# Designing a minibinder for an ABC transmembrane type-1 domain-containing protein

The target is an ABC transmembrane type-1 domain-containing protein from Actinomycetota.

Target sequence: MNRKLYRSPQKMLPILLTGFSLSYVSIDNIFNGPLRNFLKNYISLNEFGSNIREEVLYYLILLVGGFQLFTAVQSIFQPVLELSEYKIAMRTSEKLFTVVKDIQDLQEAALHEDYVKFTFSDGTYSVFVENIEADELESLLNELNV

Starting binder: MSKELTKEEEKKQAEMMLQAEKVKKKGSIEFLKEIKEELKEVDNSDLSEEEKEKKIEEIFKKTINYNKVQFVINGGTEEEFEFFIKIILGN

The two are predicted to dock like this:
């Protein structure tokens, strides 16, 4: 009964690659890299009419792409749920650290589209299950015998 | 020893789940296309430079919130996000 549930690397890979691509393109454009220098002969410099907001757009692209890349890397290595012999470790949205509870205290595990809600005597804990293989999640929930 | 969620933290968790439903269906490329069009509208407007700066600031806040929601639904926490965003913006 010692299991770790991870997000699917197959489902996370497109997200990782998109984040990397957005980060590279934005950084290259901000610092006048080889890609920008090659492409500027084929792309209009004044896409925003009379005002140049191209630099703002590339900073926004970097912000999204960089965080998407970071998010994808972190989620590949961070288990969503961990079962040990007596305990379940849950990663919730609010705290830096994992919430660990006794499996004996588990009253209900309700599967929703985007999350699982675990009900214990002291309250409920919701765990996002985006990009997890459904059969792995169901297998783990069946082991909890709830 | 684990730490329990407070009532306030439970409420914030529920609010994040609602935001996740709205945001998760929009990929980063689609989001950025919308941001690009919003920037074009600001550039082509008759607004003063001060009003344009306010609109651009709103676009940044919208982008930061998009990143927060995507980070959380993929296993991050709001505390981790706030820590990293402070480092990025503070330095």
């Amino acid at each position: 009964m010692n299991r770790k549930l991870y997000r699917s690397p197959q489902k996370m890979l497109p997200i990782l690659l998109t984040g990397f691509s957005l980060s590279y393109v934005s950084i290259d454009n901000i610092f006048n890299g080889p890609l920008r220098n090659f492409l500027k002969n084929y792309i209009s410099l004044n896409e925003f009419g009379s005002n140049i907001r191209e630099e703002v757009l590339y900073y926004l692209i970097l912000l999204v792409g960089g965080f998407q890349l970071f998010t994808a890397v972190q989620s590949i290595f961070q288990p969503v749920l961990e079962l040990s012999e007596y305990k379940i470790a849950m990663r919730t949205s609010e705290k830096l650290f994992t919430v660990v509870k006794d499996i004996q205290d588990l009253q209900e595990a309700a599967l929703h589209e985007d999350y699982v809600k675990f009900t214990f005597s002291d309250g409920t804990y919701s765990v996002f299950v985006e990009n997890i293989e459904a059969d792995e999640l169901e297998s783990l929930l069946n082991e909890l015998n709830v | 020893m684990s730490k329990e969620l407070t009532k306030e933290e439970e409420k914030k968790q529920a609010e994040m789940m609602l935001q996740a439903e709205k945001v998760k269906k929009k990929g980063s490329i689609e989001f950025l296309k919308e941001i690009k069009e919003e920037l074009k509208e600001v550039d082509n407007s008759d607004l003063s430079e001060e009003e344009k700066e306010k609109k651009i600031e709103e676009i940044f806040k919208k982008t930061i919130n998009y990143n927060k929601v995507q980070f959380v639904i993929n296993g991050g926490t709001e505390e981790e996000f706030e820590f990293f965003i402070k480092i990025i913006l503070g330095n």

All structures here are computed, so every effect on binding is a prediction rather than a measurement.

## The target's helical face and neighboring loops

Is L39F/F81R a gain or a loss for predicted binding? Binder L39 rests against target F48, V56 and L57, and binder F81 against target F67.

Prediction: Seemingly a large loss. F39 shifts to target R53, V56 and L60, while R81 finds no lasting partner. Disturbing two hydrophobic contacts at once probably explains the drop.

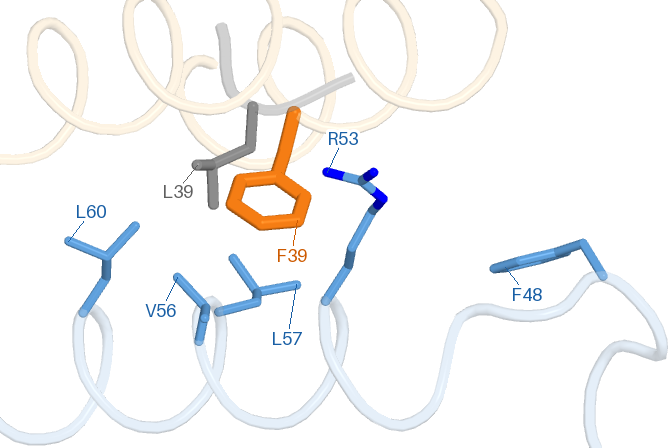
L39F near target F48, V56 and L57, with the old side chain gray, the new one orange and target residues blue. Throughout, dashed lines are the polar contacts of just the one model drawn; the text follows the consensus of the predictions, so the two can differ.

How does predicted affinity change with N74Y? Binder N74 touches target T71 and hydrogen-bonds to N131 and, through its backbone, R7.

Prediction: It rises. Y74 keeps the R7 bond, adds a backbone bond to target S75, and reaches M12, I15 and E130, plausibly covering surface that asparagine leaves open. This candidate becomes the parent sequence.

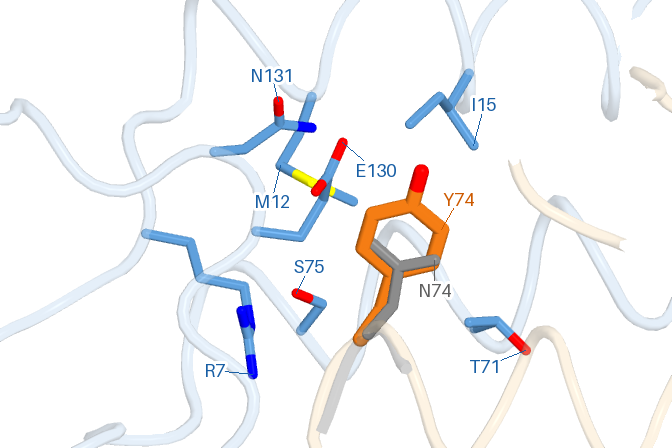
N74Y among target R7, M12, I15 and E130.

Is L32V/I35V predicted to bind worse than the parent sequence? Binder L32 meets target L22, I61 and V64, and binder I35 meets target L60.

Prediction: No, it is about equivalent. The valines keep all those partners except L22, which may be enough coverage. The parent sequence stays.

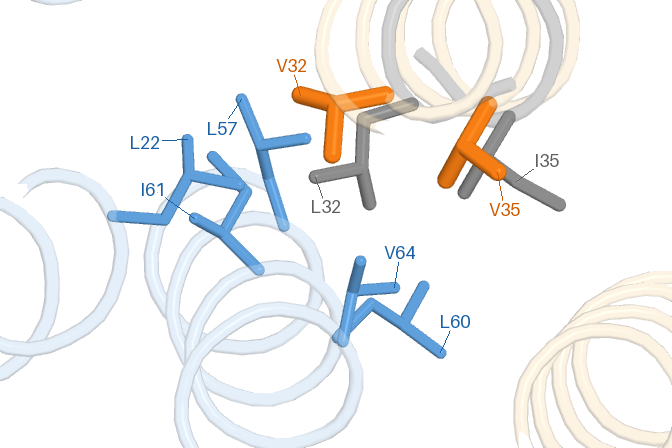
L32V/I35V beside target L22, L60, I61 and V64.

True or false: L39D/V72M/T77E would impair recognition of the target? Binder L39 lies on target F48, V56, L57 and L60, binder V72 on target S93 and F128, and binder T77 on target K95.

Prediction: True, recognition would suffer. D39 and E77 form salt bridges with target R53 and R91 respectively, but D39 abandons the hydrophobic patch and M72 only grazes valine's partners. The ion pairs apparently cannot repay the lost packing.

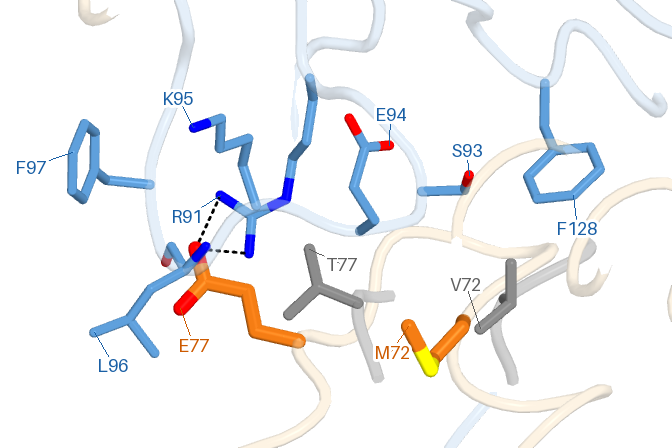
T77E and V72M near target R91, S93, L96 and F128.

What would you expect E21P/I56V/T77S to do to binding strength? Binder E21 has no stable contact, while I56 touches target R53 and T77 touches target K95.

Prediction: Probably strengthen it. P21 and V56 only brush the target, but S77 contacts target E94 and K95 and hydrogen-bonds to the K95 backbone. Binder E79 also gains a backbone bond to target E94. A snugger fit along this loop may help, though no substitution is tested alone. All three enter the parent sequence.

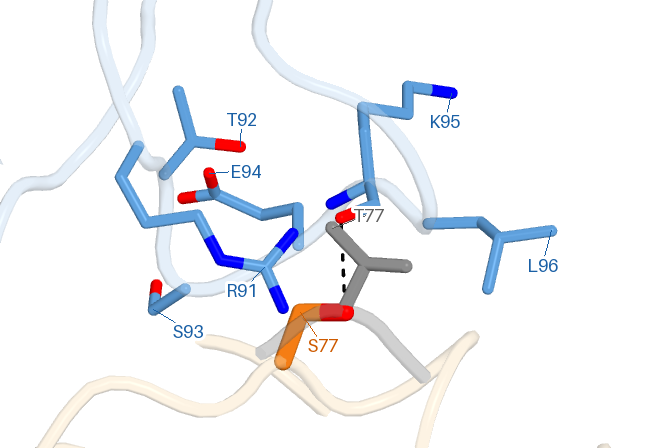
T77S beside target S93, E94 and K95.

Would Y74E be a gain or a loss? Binder Y74 contacts target M12, I15 and E130, and its backbone bonds to R7 and T71.

Prediction: Seemingly neither, so tyrosine stays. E74 retains the R7 bond and touches target I15 and T71. The ring looks dispensable, and reaching I15, which both residues do and asparagine does not, may matter more.

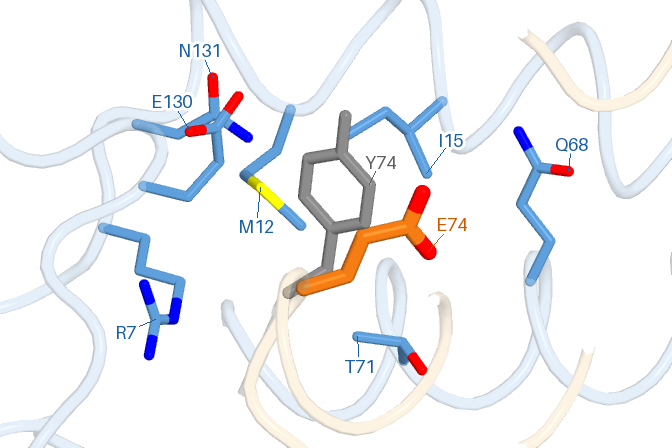
Y74E among target R7, M12, I15 and T71.

What happens to predicted affinity with K40Y/S77N? Binder K40 pairs with target E47 and leans on F48, while binder S77 lies along target E94 and K95.

Prediction: It falls. Y40 makes no lasting contact, and binder L39 loses target F48. N77 keeps the bond to the target's K95 backbone, so the damage may lie mainly around position 40.

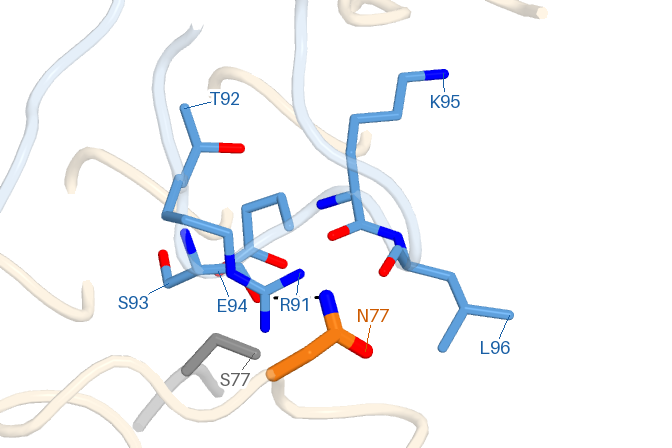
S77N along target S93, K95 and L96.

Is V56Y expected to be a worse binder than the parent sequence? Binder V56 only skims target R53 and V56.

Prediction: Yes, it is worse. Y56 finds no stable partner, and binder K40, D43 and F60 lose their links to target E47, G49 and L60, respectively. The bulky ring may unsettle how the neighboring helices sit.

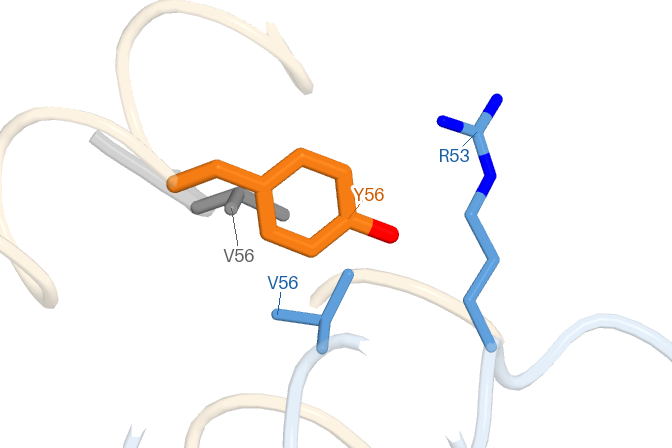
Binder V56Y near target R53 and V56.

## Around target F67, F48 and the strands

Would F71Q/F81I impair recognition? Binder F71 covers target F67, F70 and T71, and binder F81 also meets F67.

Prediction: Yes, it would. Both replacements still touch target F67, but position 71 loses F70 and T71. Removing two rings probably thins out this aromatic cluster.

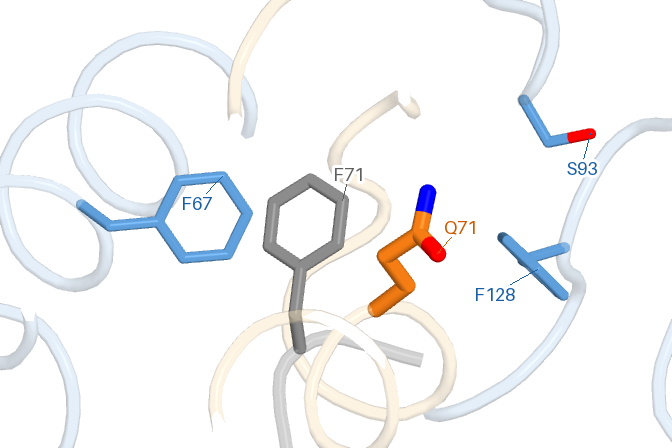
F71Q near target F67, with the old binder overlaid on the new pose.

What, if anything, is M17L/K36A/I85T expected to do to binding? Binder M17 sits on target Y115, S126 and F128, binder K36 on target L57, and binder I85 on target L63 and F67.

Prediction: Probably weaken it. L17 and A36 keep those partners, whereas T85 loses L63 and scarcely reaches F67. A small polar residue on this greasy surface is the likeliest cause.

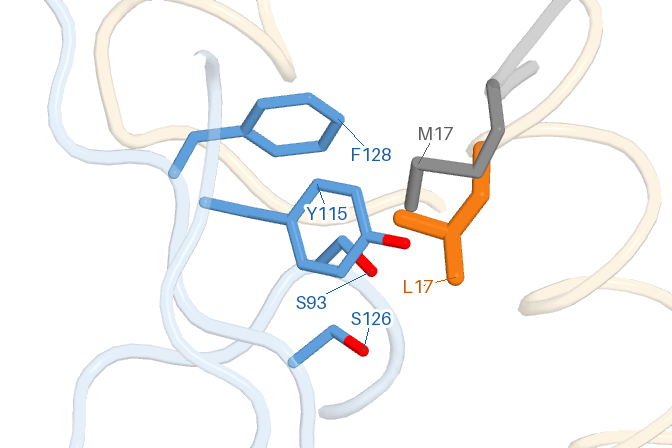
M17L against target Y115, S126 and F128.

Is L39Y/E49M/E79D a gain or a loss? Binder L39 contacts target F48, V56 and L57, and binder E49 grazes target R53. Binder E79 runs along target E94 to L96, with hydrogen bonds and a salt bridge to K95.

Prediction: Seemingly a loss. Y39 bonds to the target's R53 backbone but gives up F48 and L57. M49 has no steady partner, and the shorter D79 retains only target L96. Loosening two separate patches probably contributes.

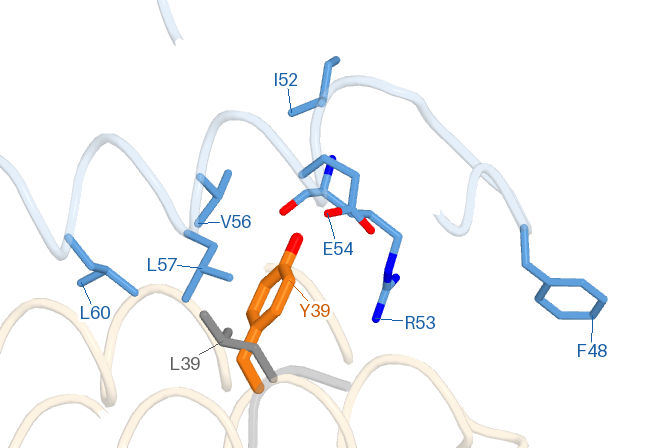
L39Y near target F48, R53, V56 and L57.

How does predicted affinity respond to Q13H/K24E/L39Y? Binder Q13 brushes target E94, T124 and S126, binder K24 forms salt bridges with target D114 and E130, and binder L39 occupies the patch at target F48.

Prediction: It falls sharply. H13 loses contact, E24 puts a negative charge beside target E130, and Y39 touches I52, V56 and L57 but misses F48. Charge repulsion plausibly compounds the altered packing.

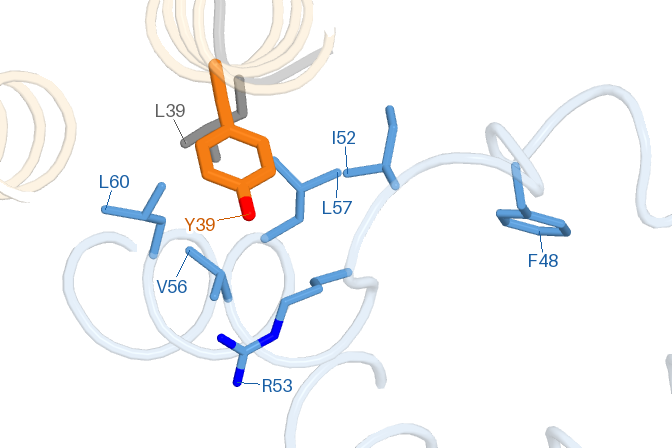
L39Y among target F48, I52, V56 and L57.

Is K40M/F71I/S77N predicted to bind worse than the parent sequence? Binder K40 engages target E47 and F48, binder F71 covers target F67, F70 and T71, and binder S77 bonds to the target's K95 backbone.

Prediction: Yes, far worse. M40 keeps only target F48, I71 keeps only F67, and N77 just grazes L96. Binder M16 and M17 also come away from target F128, suggesting that the disruption spreads across the interface.

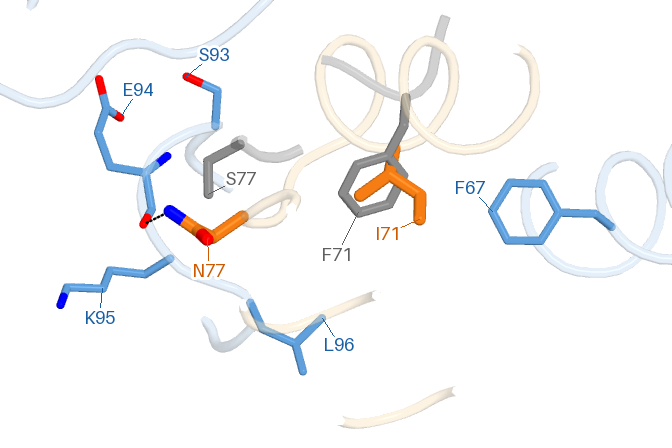
S77N and F71I near target F67, K95 and L96, with the old binder overlaid on the new pose.

True or false: M17L/E78Q would impair recognition? Binder M17 rests on target Y115, S126 and F128, and binder E78 shares a backbone hydrogen bond with target S93.

Prediction: False, recognition would improve. L17 keeps the same partners, while Q78 preserves the backbone bond and adds packing and a hydrogen bond with target E94. A neutral amide plausibly suits that acidic neighbor better, although leucine may contribute too. Both join the parent sequence.

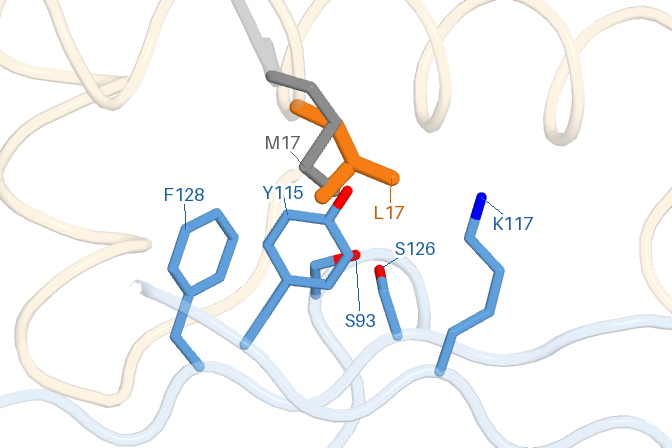
M17L beside target Y115, S126 and F128.

## The rim of the interface and adjoining helices

What would you expect from K26T/K36A/E53D? Binder K26 and E53 have no steady partners, while K36 pairs with target E47 and touches L57.

Prediction: Probably no real change in modeled binding, so the parent sequence stays. T26 remains unengaged, A36 keeps only target L57, and D53 pairs with target R53. The salt bridges may offset each other, or both may matter little.

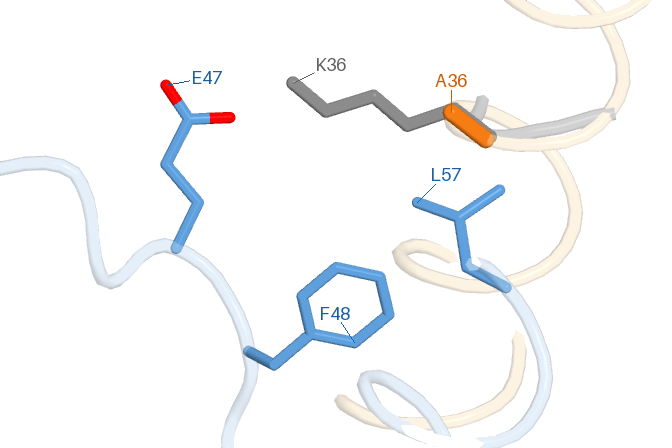
K36A near target E47, F48 and L57.

Is E4K/I64L a gain or a loss? Binder E4 touches target D122, and binder I64 touches target L63.

Prediction: Seemingly a wash, and neither is kept. K4 only brushes target D122 despite its opposite charge, and L64 retains target L63, apparently doing the same job as isoleucine.

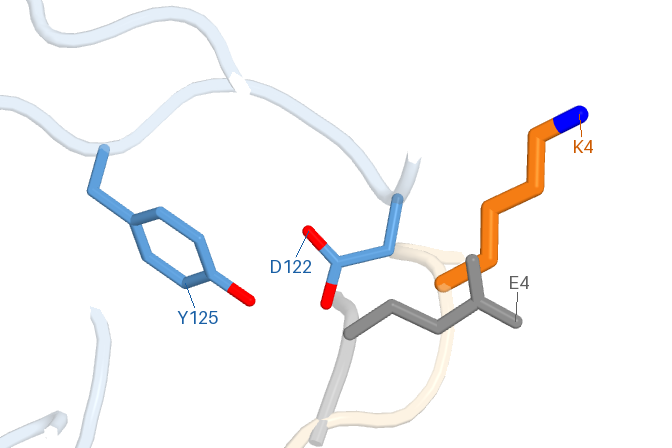
E4K near target D122 and Y125.

How does predicted affinity change with K3D/K36A? The backbone of binder K3 bonds to target Y125, and binder K36 contacts target E47 and L57.

Prediction: It holds steady, leaving the parent sequence in place. D3 keeps the bond and touches target V99. A36 again loses target E47, so that salt bridge looks expendable.

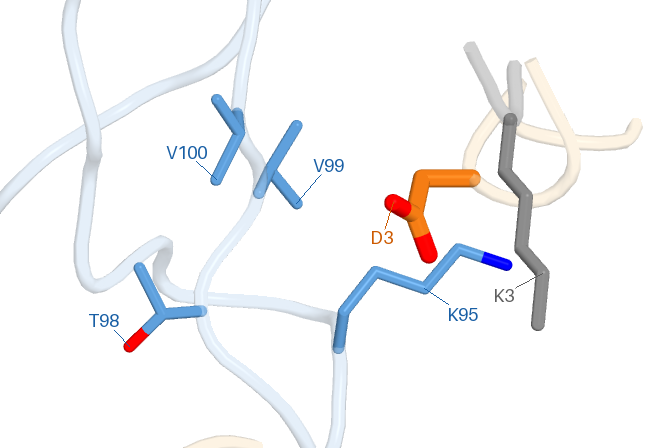
K3D near target K95, V99 and V100.

Is E53D/F84I expected to be worse at binding than the parent sequence? Binder E53 lacks a stable contact, and F84 lies against target F67 and F70.

Prediction: No, it is about equivalent and is not adopted. D53 again pairs with target R53, and I84 holds both phenylalanines, suggesting that a hydrophobic side chain can serve here without a ring.

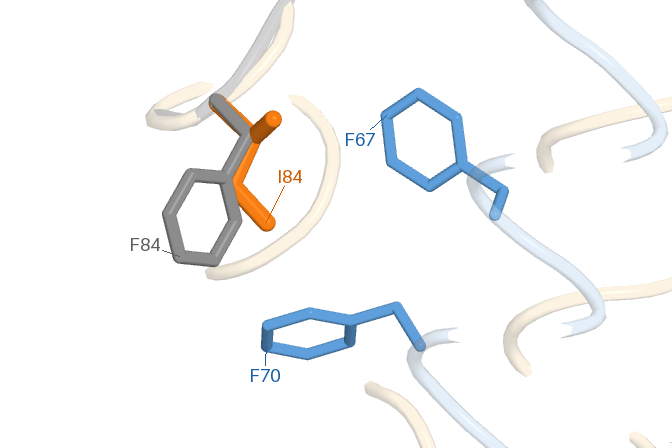
F84I against target F67 and F70.

Would K3D alone impair recognition? Binder K3 holds target Y125 through a backbone hydrogen bond.

Prediction: No, recognition stays steady, and the parent sequence stands. D3 adds contact with target V99 and keeps the backbone bond, which presumably cares little about side-chain charge.

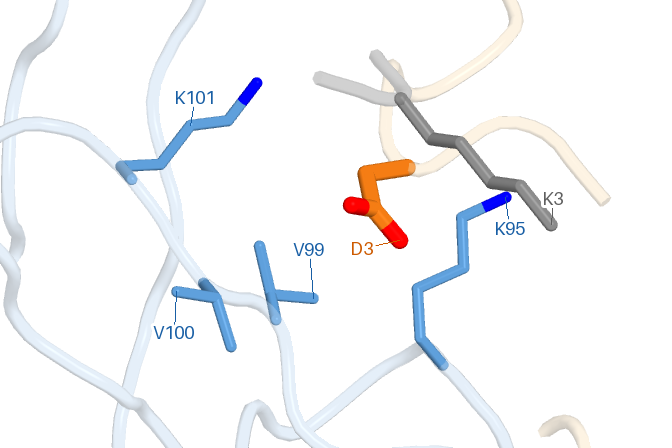
K3D beside target V99, V100 and K101.

## What this target wants from a binder

The best design carries M17L/E21P/I56V/N74Y/T77S/E78Q and is predicted to bind far better than the starting one.

Final binder: MSKELTKEEEKKQAEMLLQAPKVKKKGSIEFLKEIKEELKEVDNSDLSEEEKEKKVEEIFKKTINYNKVQFVIYGGSQEEFEFFIKIILGN

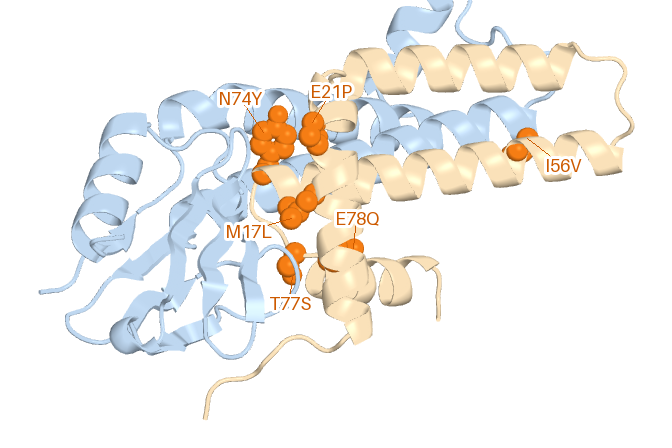
The final complex, with the target pale blue, the binder pale orange and side chains that differ from the start as orange spheres.

On the target's helices, the predictions favor well-fitted hydrophobic side chains: binder L39 against target F48, V56 and L57, and binder F71, F81 and I85 around target F67. Binder positions 32, 35 and 84 appear to accept smaller hydrophobic residues. On the strands, binder M16, L17, A20, V72 and I73 cover target F128.

Along the target's S93 to L96 loop, the models favor hydrogen bonds to the backbone, with a small serine at binder position 77, neutral glutamine at 78 and glutamate at 79. Position 74 does best with a side chain that reaches target I15. Binder K24 and K40 seem worth keeping opposite target acids, whereas charge at 3, 4 and 36 appears to matter little.

The predictions argue against tyrosine at binder position 56, aromatic or charged residues at 39, an acid at 24, and trading away hydrophobic contact around target F67. Apart from the warning at 56, these rest on combined substitutions, so the blame on any one position remains an inference.